A proline on a loop of the target sits among hydrophobic side chains from both helices of a 65-residue minibinder. That target is a DUF985 domain-containing protein from Bdelloidea.

Target sequence: MIQVLMTNKPKNKQGDDWICLLNLKPHPEGGFYSETYVSDDQCVLERYNKQVRSCSGAIYYLLKLPESPISVFHRIKADEMWHFYSGLPLFIHVLDEQDSSYTKHILTSDLTVDINARPQILVPHGKWFAAEIIKTNMDDTMDNYTLCGCTCMPGFDYKDFECAKRSYLIEKFPNFKDLIILLTPVE

Starting binder: MTKEEMEKRLEELFQQALDAAMRNRANGGLSPGTLPDEMLSPDGLEFRRIMNEFQELKEEVRKLN

The proline is the target's Pro28, surrounded by the binder's Phe14, Leu18, Phe47 and Met51. The binder also meets the target's aromatic Phe156, Tyr158 and Phe161, and its acidic Asp16 and Glu67. All structures and binding outcomes here are computer predictions, not measurements. Each trial makes replacements in the baseline, the best design so far.

If we make Q55H, do we lose affinity?

Prediction: Yes, affinity falls. Gln55, in the binder's second helix, rests against the target's Cys163. The histidine variant has no reliable pose, so its contacts cannot tell us why. The baseline stays.

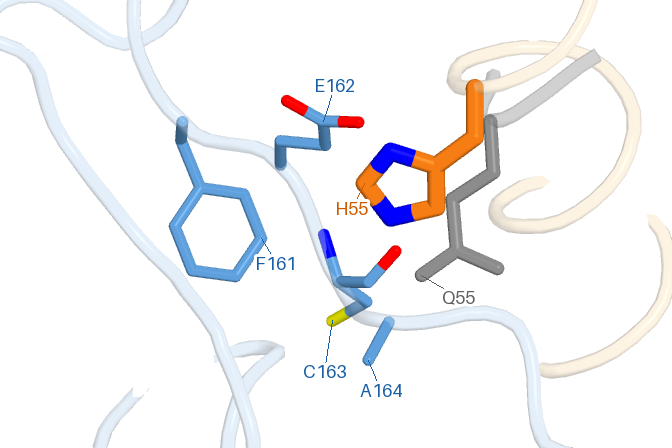
Q55H beside the target's Glu162 and Cys163, with the old side chain gray, the new one orange and target residues blue. These views use one predicted model apiece and draw its polar contacts as dashes; the text goes by what most predictions agree on, which may be fewer bonds.

Does L10G give a better, worse or equivalent binder?

Prediction: A far better binder. Leu10, in the binder's first helix, lies against the target's Tyr158, which glycine hardly reaches. Meanwhile, the binder's Lys58 gains a hydrogen bond to that tyrosine's backbone. Removing bulk may let the helices settle more comfortably around it. This becomes the baseline.

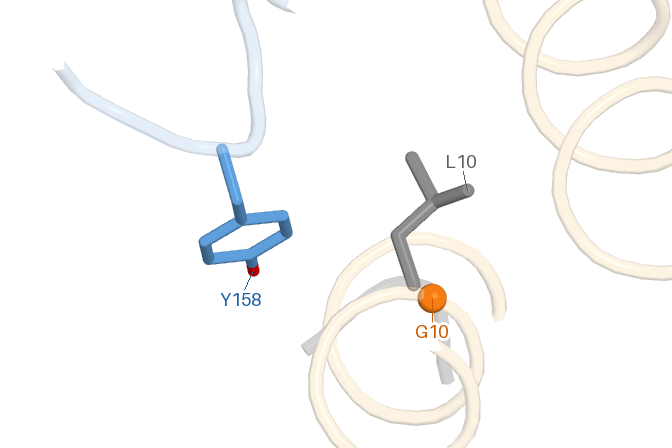
L10G next to the target's Tyr158.

Are L30E, D37Q and E59K together favourable or unfavourable for binding?

Prediction: Strongly unfavourable, so all are dropped. The binder's loop residues Leu30 and Asp37 have no lasting target contact in the baseline, but its second-helix Glu59 forms a salt bridge with the target's Lys165. A lysine there could turn attraction into repulsion, though with three replacements and no dependable pose, the cause stays open.

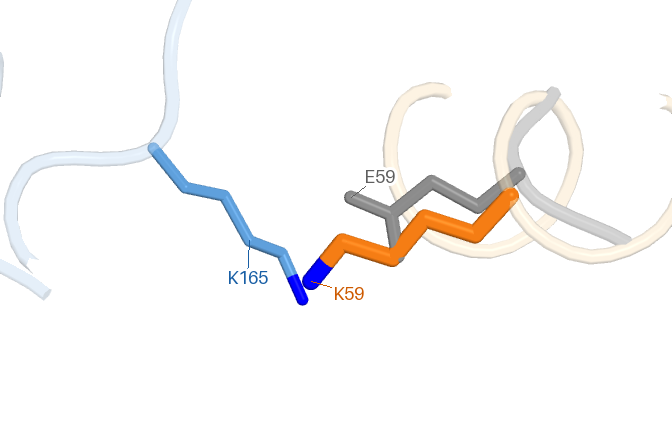
E59K near the target's Lys165, with the variant laid onto the baseline's pose.

Would you expect G10L, R48K and Q55H to loosen the binder's hold?

Prediction: Yes, it loosens greatly, and the baseline stands. Beforehand, the binder's second-helix Arg48 grazes the target's Val186, while its Gln55 touches the target's Glu162 and Cys163, hydrogen-bonding to the latter's backbone. The variant cannot be placed with confidence. It undoes the helpful glycine and repeats a previously harmful replacement, so several causes are plausible.

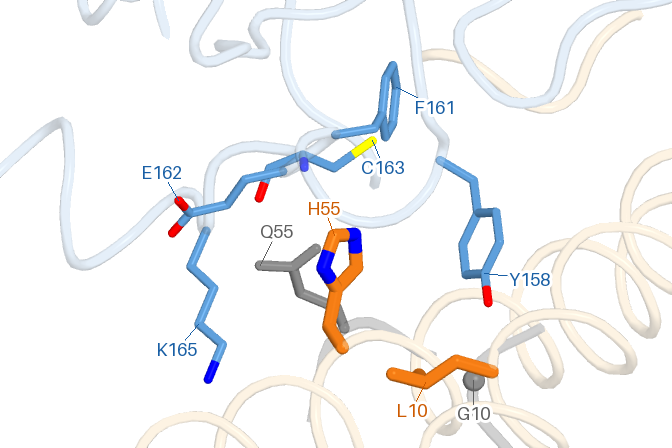
Q55H and G10L with the target's Tyr158, Glu162 and Cys163.

Does G33A make this binder stickier?

Prediction: No, far less sticky, and it is set aside. Gly33, in the binder's loop, skims the target's Val72 and Pro185. Alanine also brushes the target's Glu29, Gly30 and Val186, while the binder's Thr34 loses the target's Leu183 and Thr184. The added methyl group may shift the loop in a way this particular baseline accommodates poorly.

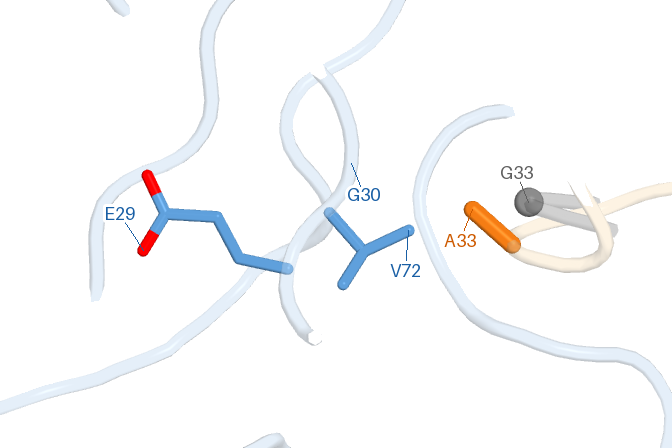
G33A near the target's Glu29, Gly30 and Val72.

If we make F14R, L35V and F54I, do we lose affinity?

Prediction: Yes, affinity falls sharply, and none is kept. The binder's first-helix Phe14 nestles among the target's Pro28, Phe156, Tyr158 and Phe161. Its second-helix Phe54 also meets the target's Phe161, while its loop residue Leu35 only grazes the target's Val186. No trustworthy pose emerges for the variant. Placing a charge among those rings is a likely problem, but the smaller isoleucine or the loop change could contribute.

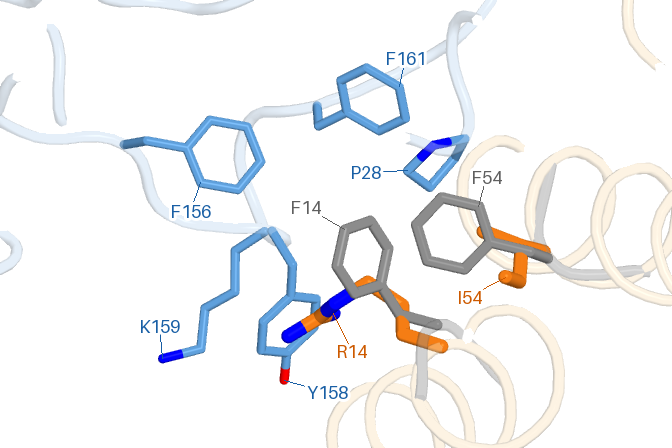
F14R and F54I near the target's Pro28, Phe156, Tyr158 and Phe161, with the variant laid onto the baseline's pose.

Do L18I, G33A and D37Q give a better, worse or equivalent binder?

Prediction: A better binder, and all three enter the baseline. In the binder's first helix, Ile18 keeps the target's Pro28 and adds its Tyr33, perhaps because the differently branched side chain fits better. The binder's Ala33 makes only light contacts, and its Gln37 makes no steady ones. Elsewhere, its Leu30 now meets the target's Glu67, and its Arg48 hydrogen-bonds to the target's Val186 backbone.

The binder's Thr34 loses the same partners as with G33A alone, so that loss cannot by itself explain the earlier setback. Alanine's effect may depend on context, and no single replacement can claim the gain.

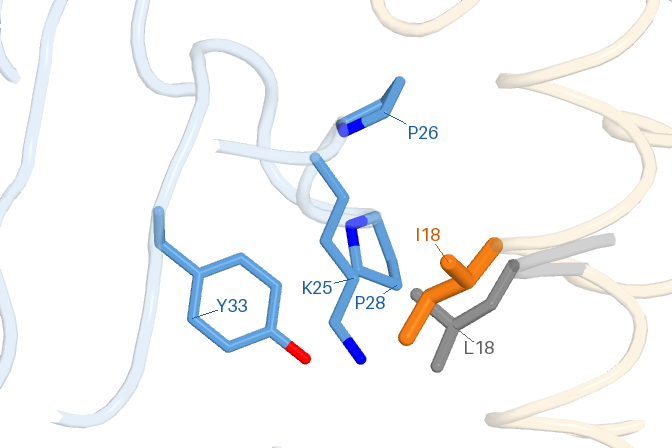
L18I beside the target's Pro26, Pro28 and Tyr33.

Are S31N, P36V and F54Y favourable or unfavourable for binding?

Prediction: Very unfavourable, leaving the baseline as it is. In the binder's loop, Ser31 shares a backbone-to-backbone hydrogen bond with the target's Glu67 and lies against the target's Ser68, while Pro36 skims the target's Val186. A larger asparagine or the loss of a rigid proline could reshape that loop, and tyrosine adds a polar hydroxyl near the target's Phe161. The variant's placement is too uncertain to choose among these explanations.

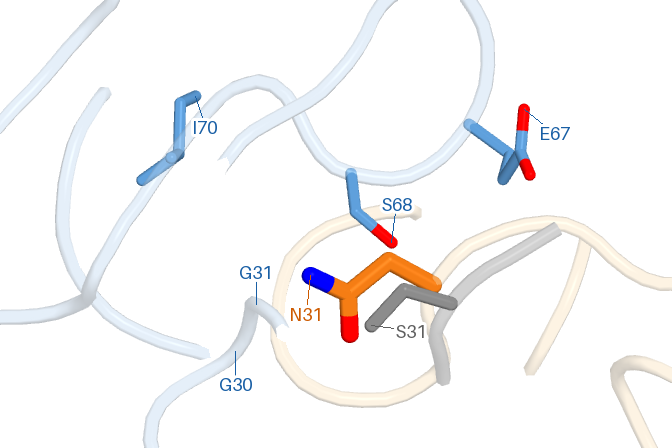
S31N near the target's Glu67, Ser68 and Ile70.

Would you expect Q55H to loosen the current baseline's hold?

Prediction: No, the hold is about unchanged. The binder's His55 preserves glutamine's hydrogen bond to the target's Cys163 backbone and adds packing against that cysteine and neighbouring Glu162. However, the binder's Lys58 loses its bond to the target's Tyr158 backbone, so the effects may cancel. Gln55 stays, but the same replacement has now fared differently on different baselines.

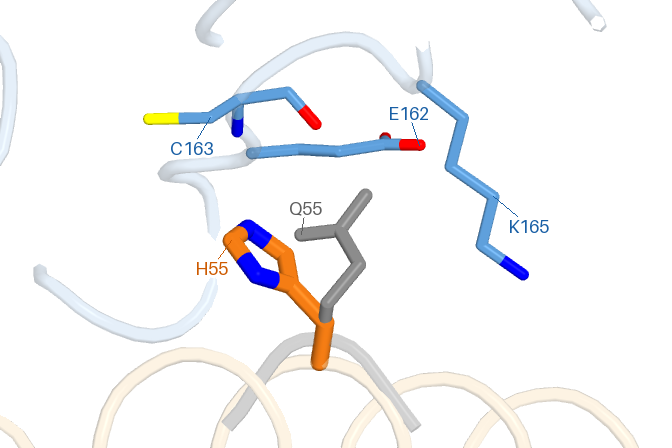
Q55H with the target's Glu162, Cys163 and Lys165.

Does L30E make this binder stickier?

Prediction: No, less sticky, so leucine remains. Either side chain touches the target's Glu67, but with glutamate present, the binder's Arg25 loses both its salt bridge and its packing with that residue. Setting one negative charge beside another may disturb the pairing.

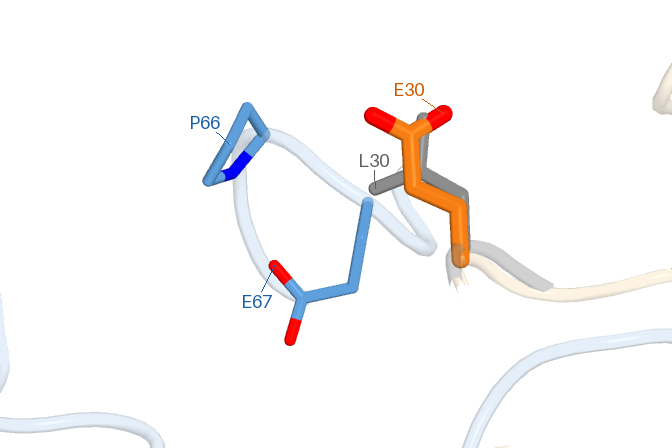
L30E beside the target's Pro66 and Glu67.

If we make A21R, G29S and M51I, do we lose affinity?

Prediction: Yes, a great deal, and the set is discarded. The binder's first-helix Arg21 retains alanine's contact with the target's Pro26 and adds a hydrogen bond to the target's His27 backbone. But the binder's second-helix Ile51 scarcely reaches the target's Pro28, where methionine packed, and its loop residue Ser29 gives up a faint contact with the target's Glu67. The binder's Arg25, Thr34 and Lys58 each lose a contact too. The new hydrogen bond apparently cannot offset a poorer fit elsewhere.

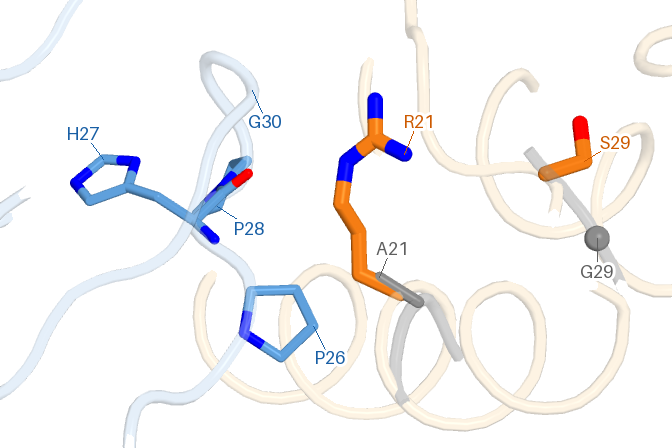
A21R and G29S with the target's Pro26, His27 and Pro28.

Is the binder better, worse or equivalent with E11Q?

Prediction: Roughly equivalent, and Glu11 stays. Both side chains rest on the target's Tyr158 from the binder's first helix, suggesting that this contact needs no charge. The binder's Lys58 stops packing against the target's Phe161, at little apparent cost.

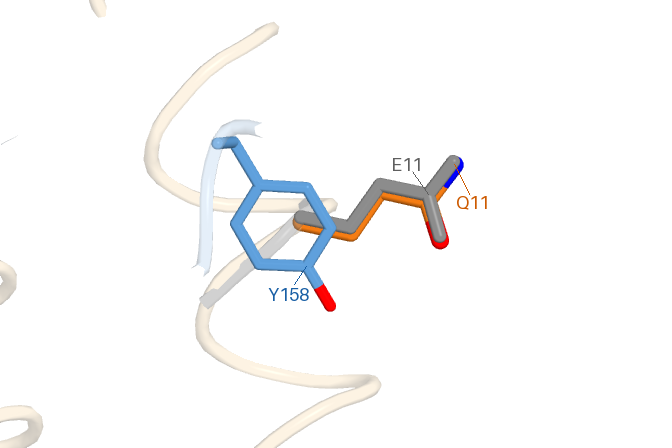
E11Q next to the target's Tyr158.

Are E7W, I18N and A33M favourable or unfavourable for binding?

Prediction: Highly unfavourable, so the baseline holds. The binder's first-helix Trp7 keeps glutamate's backbone hydrogen bond to the target's Tyr158 and its contact with the target's Lys159. The binder's Met33 presses against the target's Pro28, Glu29, Val72 and Pro185, which alanine merely brushed. Its Asn18 loses the target's Tyr33, and its Arg25 no longer packs against the target's Glu67. A polar amide beside the proline, or crowding by methionine, could explain the drop.

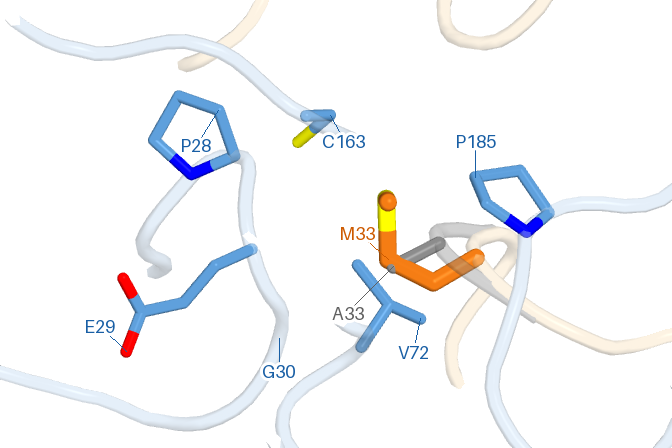
A33M among the target's Pro28, Glu29, Val72 and Pro185.

Would you expect K3S to loosen the binder's hold?

Prediction: No, the hold is much the same. Lys3, near the start of the binder's first helix, only just reaches the target's Gln51, and serine has no lasting partner. That peripheral contact seems dispensable, but with no clear gain, lysine stays.

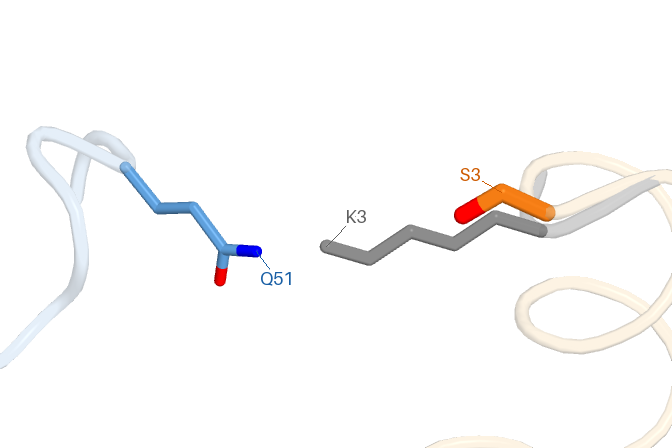
K3S near the target's Gln51.

Do R25L, L35D and P36Y make this binder stickier?

Prediction: No, less sticky, and they are left out. The binder's first-helix Arg25 forms salt bridges with the target's Asp16 and Glu67. Leucine touches the target's Pro26, Phe32 and Glu67 but cannot pair with either charge. In the binder's loop, Asp35 sits more firmly against the target's Val186, while Tyr36 loses touch with it. The missing salt bridges are a plausible cause, though this trial does not isolate them.

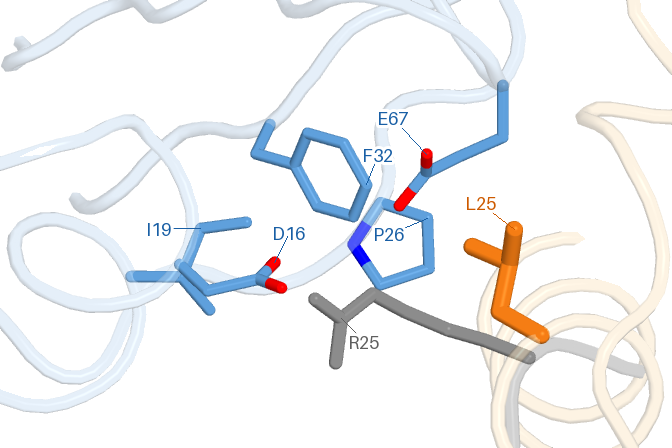
R25L with the target's Asp16, Pro26, Phe32 and Glu67.

The best design overall carries L10G, L18I, G33A and D37Q. Its interface is modelled with confidence, and it is predicted to bind far better than the starting binder.

Final binder: MTKEEMEKRGEELFQQAIDAAMRNRANGGLSPATLPQEMLSPDGLEFRRIMNEFQELKEEVRKLN

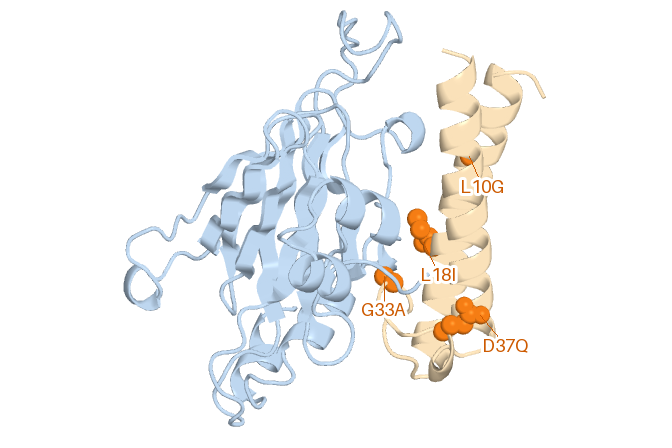
The final complex, with the target pale blue, the binder pale orange and side chains that differ from the start as orange spheres.

The predictions favour a hydrophobic cradle for the target's Pro28, built from the binder's Phe14, Ile18, Phe47 and Met51, with its Phe14 and Phe54 also covering the target's aromatic patch. Beside the target's Tyr158, they prefer glycine to leucine at binder position 10, the only gain traced to a single replacement.

Around that core, the favoured design offers a positive Arg25 to the target's Asp16 and Glu67, and hydrogen-bonds to the target's backbone through its own Glu7, Ser31, Arg48, Gln55 and Lys58. Binder positions 3 and 11 appear to tolerate neutral polar side chains. The predictions argue against glutamate at binder position 30 and for care with added bulk at 33. More tentatively, since these changes came in groups, they discourage charged or polar residues at binder positions 14 and 18, a shorter side chain at 51, and a positive charge at 59 facing the target's Lys165.